The target is a DUF1127 domain-containing protein from Marinobacter.

Target sequence: MRETNNFRGPYVKPDSVRFPVEPRVLMPAMPPLKLMAIFEFWGKVVARRHHFRRLFLPLLNESDDLLDDIGYRKEEILWALRLPLKVDALRALEACRKERMQRQKE

Starting binder: DDDDEEKEEKIRMMMKLWDMVEEIMAKKLMKQIKKVLKEEDDDEEKIEKIENLFNGFMNIMDKLQKIFAELLKKN

All structures here, and every gain, loss or lack of change in binding, are computed estimates rather than measurements.

Introducing K7->T/N55->M/Q65->M into the starting binder is predicted to strongly disfavor binding. Binder K7 and N55 only graze the target, but Q65, on the second helix, hydrogen-bonds to target R49 and R53 and rests against L85. Methionine cannot replace those bonds, which may matter, though the variant has no reliable placement to inspect.

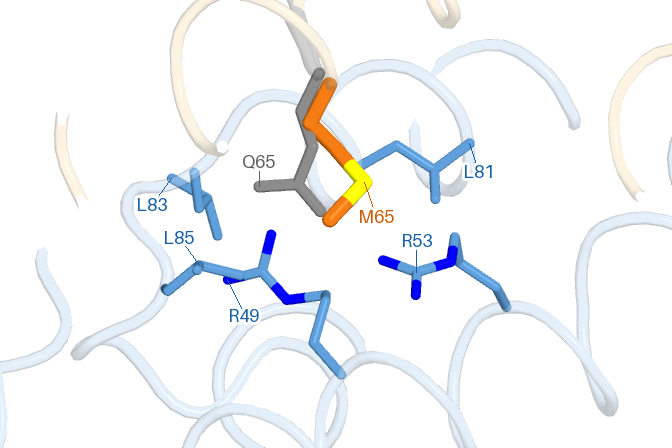
Q65->M laid onto the earlier pose near target R49, R53 and L85, with the old side chain gray, the new one orange and target residues blue. In every panel, a dashed line is a polar contact in that particular model; the text counts only contacts that most of the models share.

What D19->Y/E22->Y produces is much weaker predicted binding. These first-helix acids form salt bridges with target R54 and R53, respectively. Tyrosines remove the charges and add bulk, a plausible cause, but again the complex cannot be modelled with confidence.

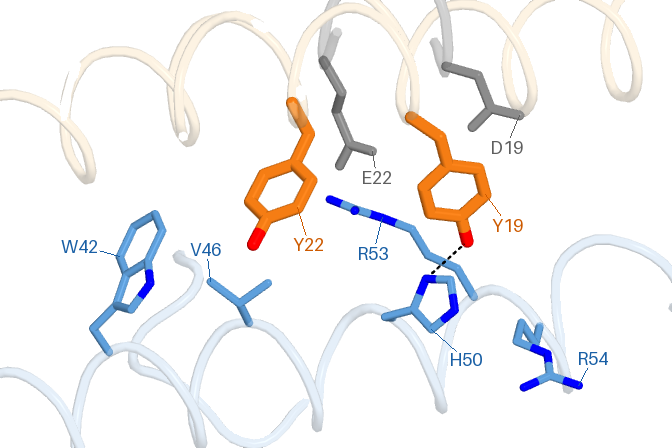
D19->Y/E22->Y beside target H50, R53 and R54.

The I47->L/Q65->E variant is expected to bind far less tightly than the incumbent, still the starting design. Binder L47 keeps target K34 and L35 but loses P31. E65 makes salt bridges with target R49 and R53 while giving up L85. The lost packing may outweigh the charge pairing, though either mutation could be responsible.

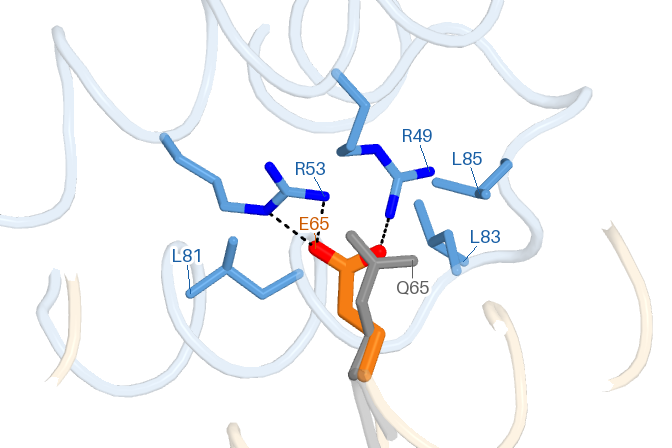
Q65->E among target R49, R53 and L85.

In the model, I11->L/E22->P/D62->E weighs heavily against binding. Binder position 11 goes from packing against target L57 to skimming L60, and E62 keeps its hydrogen bond to the target L85 backbone but leaves P84. Proline at 22 removes the bridge to target R53 and probably strains the first helix.

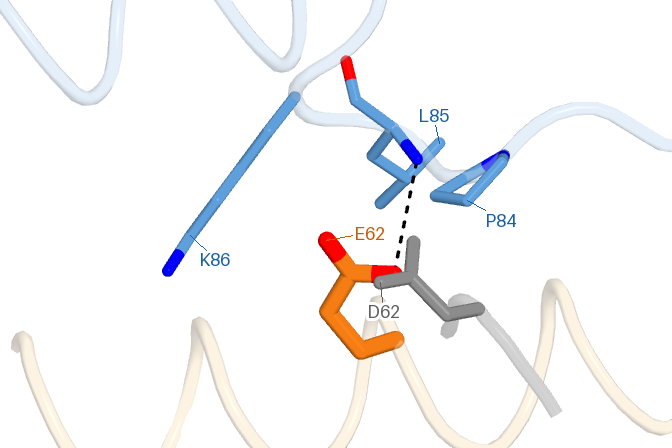
D62->E beside target P84, L85 and K86.

With I47->W/E51->F/L72->F, the computed result is much weaker binding. In the incumbent, I47 lies against target P31, K34 and L35, E51 against I38, and L72 against L60 and L78. Aromatic rings may overcrowd these sites, but no dependable pose emerges to test that idea.

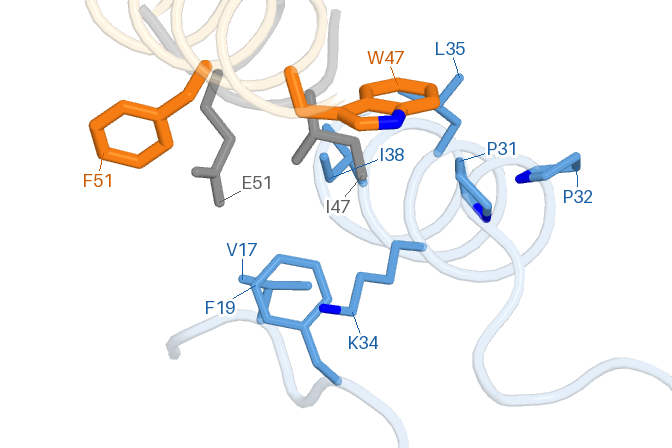
I47->W/E51->F laid onto the earlier pose near target P31, K34, L35 and I38.

M15->L/F54->L/M61->K is predicted to bind less tightly than the incumbent. Binder position 15 lets go of target R54 and L57, and the smaller leucine at 54 retains F39 and W42 but not I38. Binder position 61 moves from target L85 to L35, M36 and F39. The whole binder sits differently, so these are not simply local effects.

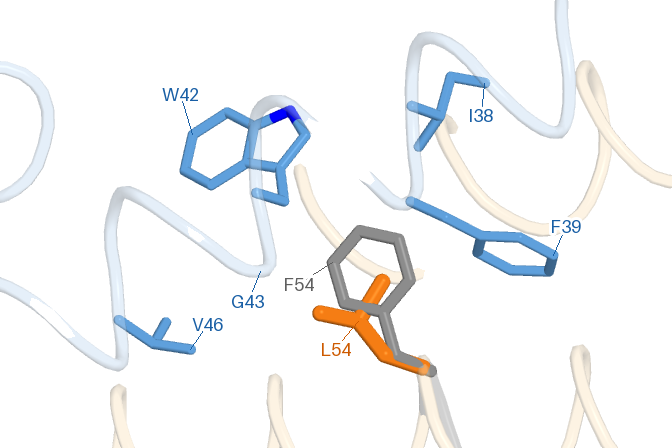
F54->L near target I38, F39 and W42, with the old binder laid onto the new pose.

Late in the second helix, A69->V/E70->D is predicted to favor binding, and this design becomes the incumbent. Binder A69 touches only target R82, whereas valine also reaches L78 and L81. The shorter acid at 70 keeps the R82 salt bridge. Better filling of this hydrophobic patch is a likely explanation, even though binder L72 loses its packing on target L60 and L78.

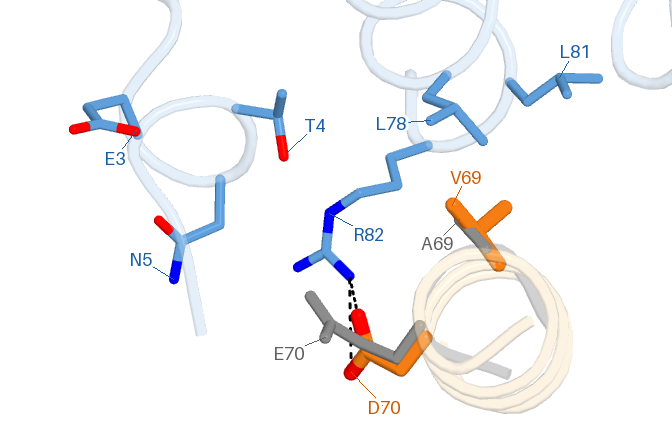
A69->V/E70->D with target L78, L81 and R82.

K7->Q/K73->A leaves predicted binding about unaltered, so the incumbent stays. Binder Q7 settles against target N61, and A73 still touches L78 while removing a positive charge near R82. Both look helpful, but binder K66 loses its packing on target R82, perhaps offsetting them.

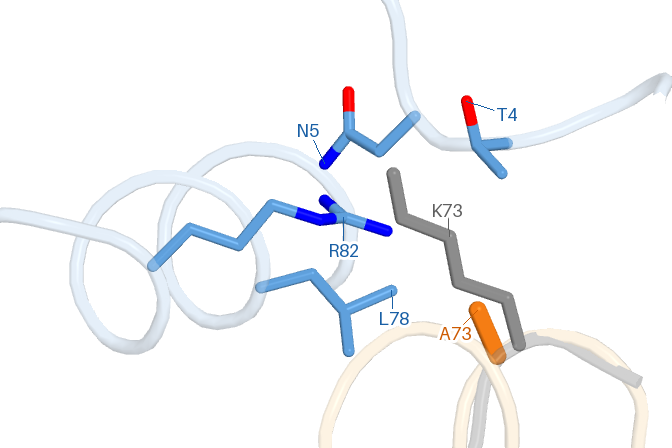
K73->A near target L78 and R82.

The E22->D/M58->A/K63->E variant is expected to bind more tightly and takes over as incumbent, retaining V69 and D70. Binder D22 preserves the bridge to target R53. A58 keeps target W42 but gives up V45 and L85, and position 63 has no stable contact before or after. Along the first helix, E8, I11 and W18 gain packing on target N61, L60 and L57, respectively, although binder Q65 leaves L81 and F68 leaves L57. Smaller side chains may let the binder reseat, and E63 may suit the target's positive charge, but no mutation can be credited alone.

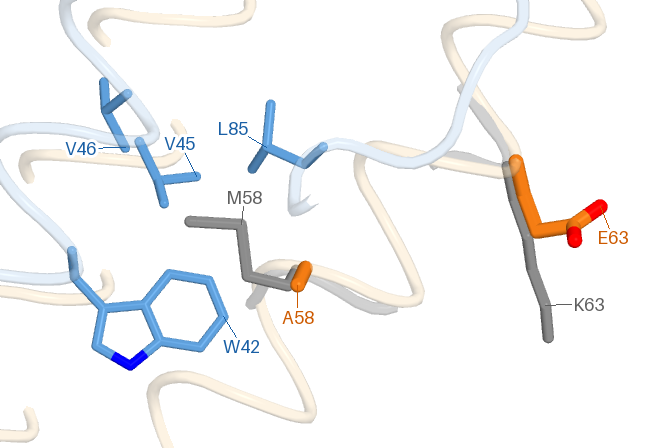
M58->A/K63->E, shown with target W42, V45, V46 and L85.

L64->V/D70->E has a roughly neutral influence on computed binding and is not kept. Binder position 64 stays clear of the target, while E70 loses the R82 salt bridge. That bridge may be dispensable, or compensated by a new one from binder D19 to target R53. This hints that V69 contributed more to the earlier gain than D70.

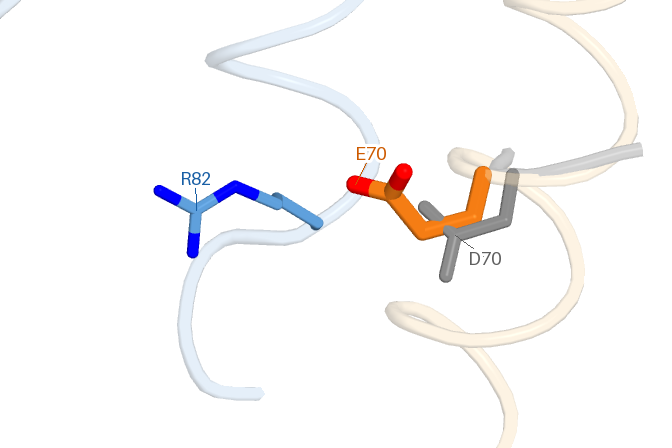
D70->E beside target R82.

What F57->W/D70->T/L72->R yields is far weaker predicted binding. Binder W57 keeps target V46 and L85 and adds W42, while T70 drops the R82 bridge. R72 trades target L78 for L60, hydrogen-bonding to its backbone. Binder K66 also loses its hold on target R82, so the new contacts may come at the cost of loosening this end of the helix.

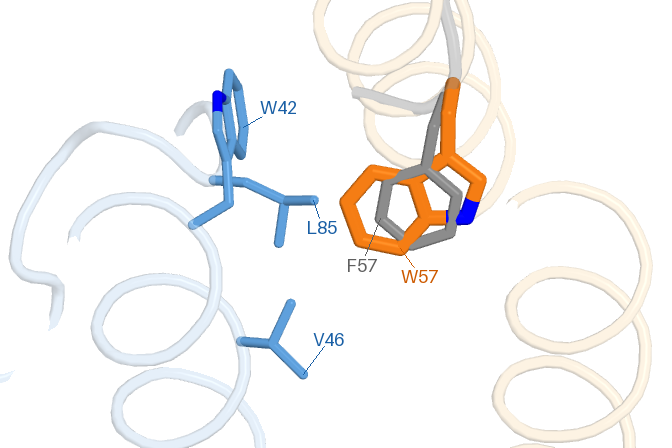
F57->W among target W42, V46 and L85.

F54->H/N55->M/A58->R is modelled as binding much less tightly than the incumbent, and in a different pose. Binder H54 loses target I38, M55 lacks the asparagine's hydrogen bond to K86, and R58 touches F39 instead of W42. Polar or charged side chains at 54 and 58 probably suit this hydrophobic surface poorly.

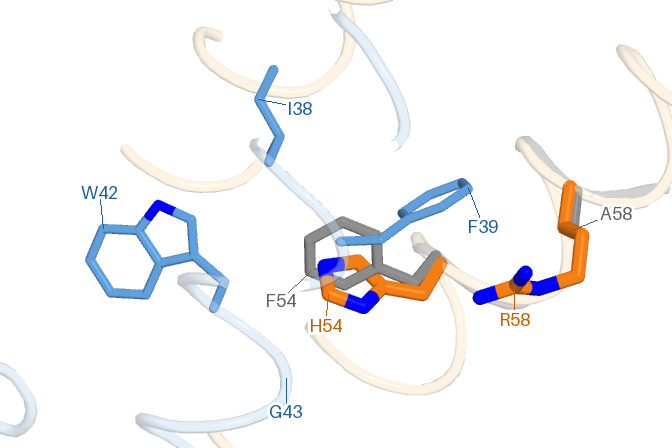
F54->H/A58->R near target I38, F39 and W42, with the old binder laid onto the new pose.

D22->M/L72->D disfavors binding in the prediction. Binder M22 replaces the salt bridge to target R53 with glancing contacts at V46 and R53. Binder L72, which packs against target L78 in the current incumbent, becomes an aspartate that hardly reaches it. Each mutation removes chemistry matched to its partner, so both may contribute.

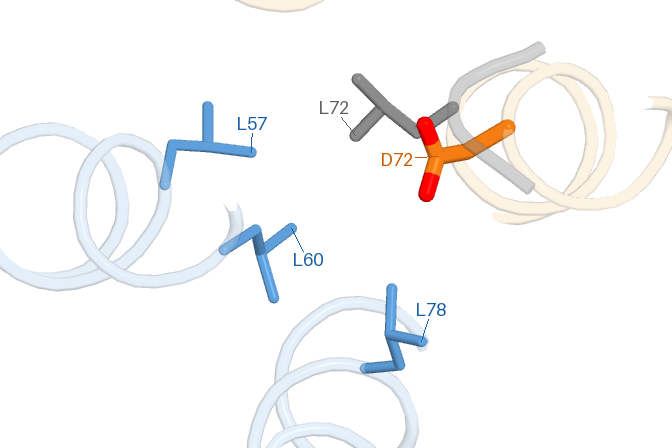
L72->D with target L57, L60 and L78.

From F54->I/F57->M/K66->E comes weaker computed binding. Binder I54 holds only target W42, losing I38 and F39, and M57 no longer engages V46 or L85. E66 gains a salt bridge to target R82 but loses the backbone hydrogen bond there. The new charge pair apparently cannot make up for the missing aromatic packing.

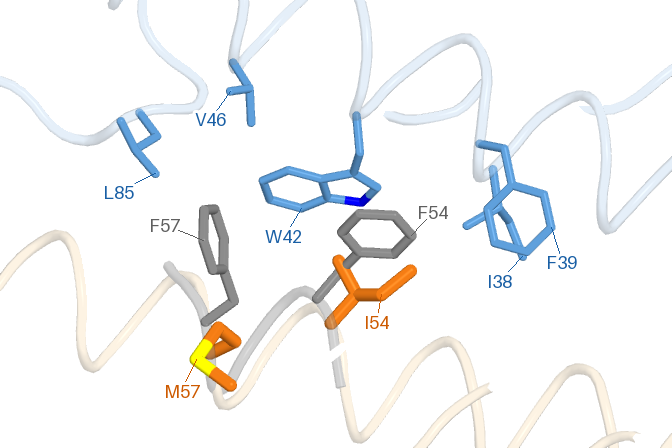
F54->I/F57->M with target I38, F39, W42, V46 and L85.

The E8->S/I33->T/L37->K variant is predicted to bind far less tightly than the incumbent. Binder S8 scarcely reaches target N61, T33 shifts from F39 to M36, and K37 packs against M36 where leucine brushed L35. Contacts from binder I11, W18 and D43 also disappear, suggesting that a more polar first helix unsettles the fit well beyond the mutated sites.

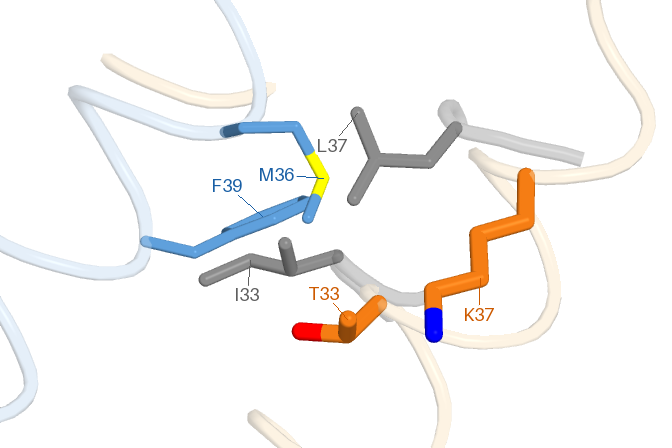
I33->T/L37->K near target M36 and F39, with the old binder laid onto the new pose.

I33->L/F54->L is computed to work against binding. Binder L33 only grazes target F39, and L54 keeps W42 while losing I38 and F39. Binder F57 also slips off target V46. Both replacements remain hydrophobic, so shape and size seem to matter here as well as chemistry.

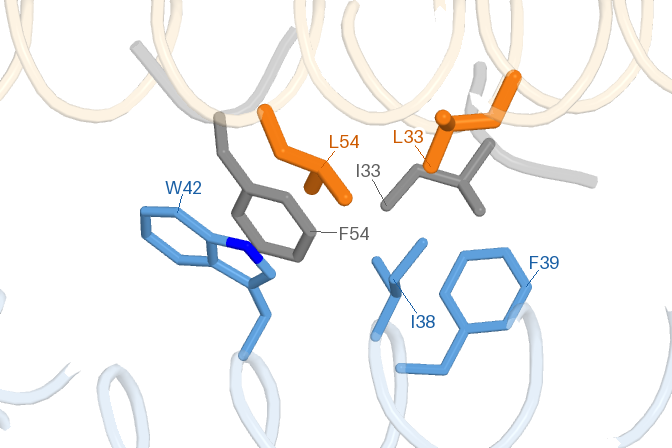
I33->L/F54->L beside target I38, F39 and W42.

The best design overall carries E22->D/M58->A/K63->E/A69->V/E70->D. It has a confidently modelled interface and is predicted to bind far better than the start.

Final binder: DDDDEEKEEKIRMMMKLWDMVDEIMAKKLMKQIKKVLKEEDDDEEKIEKIENLFNGFANIMDELQKIFVDLLKKN

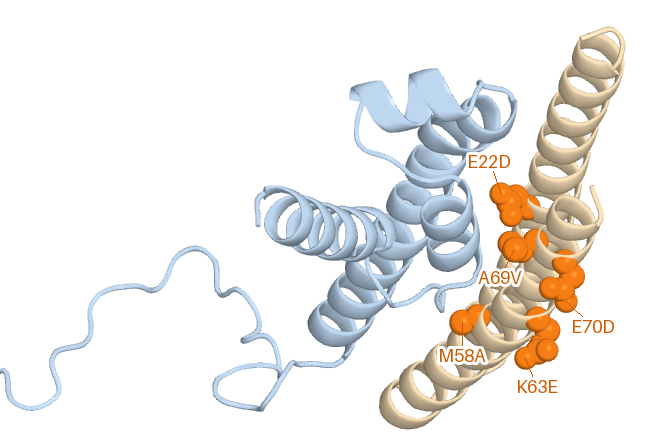
The whole final complex, with the target pale blue, the binder pale orange and side chains that differ from the start as orange spheres.

The predictions favor a binder that covers this target's hydrophobic patches with well-fitted side chains, though the mutations came in groups and individual preferences remain inferences. Binder F54 looks central, spanning target I38, F39 and W42: every design replacing it loses the I38 contact and fares worse. Around it, the models favor F57 against target V46 and L85, a small residue at 58 against W42, and isoleucines at 33 and 47 against F39 and the P31, K34 and L35 patch. Further along, binder V69 and L72 cover target L78, with V69 also reaching L81 and R82, while binder I11, M15 and W18 line the target surface around L57 and L60.

Among polar positions, the predictions favor an acid at binder 22 for target R53, Q65 for hydrogen bonds to R49 and R53, and N55 and D62 for K86 and the L85 backbone. Binder K66 and D70 engage target R82, although the salt bridge from D70 appears negotiable. The models argue against proline within the first helix, charges at 58 or 72, several bulky aromatics added at once, and trading established packing for a new salt bridge.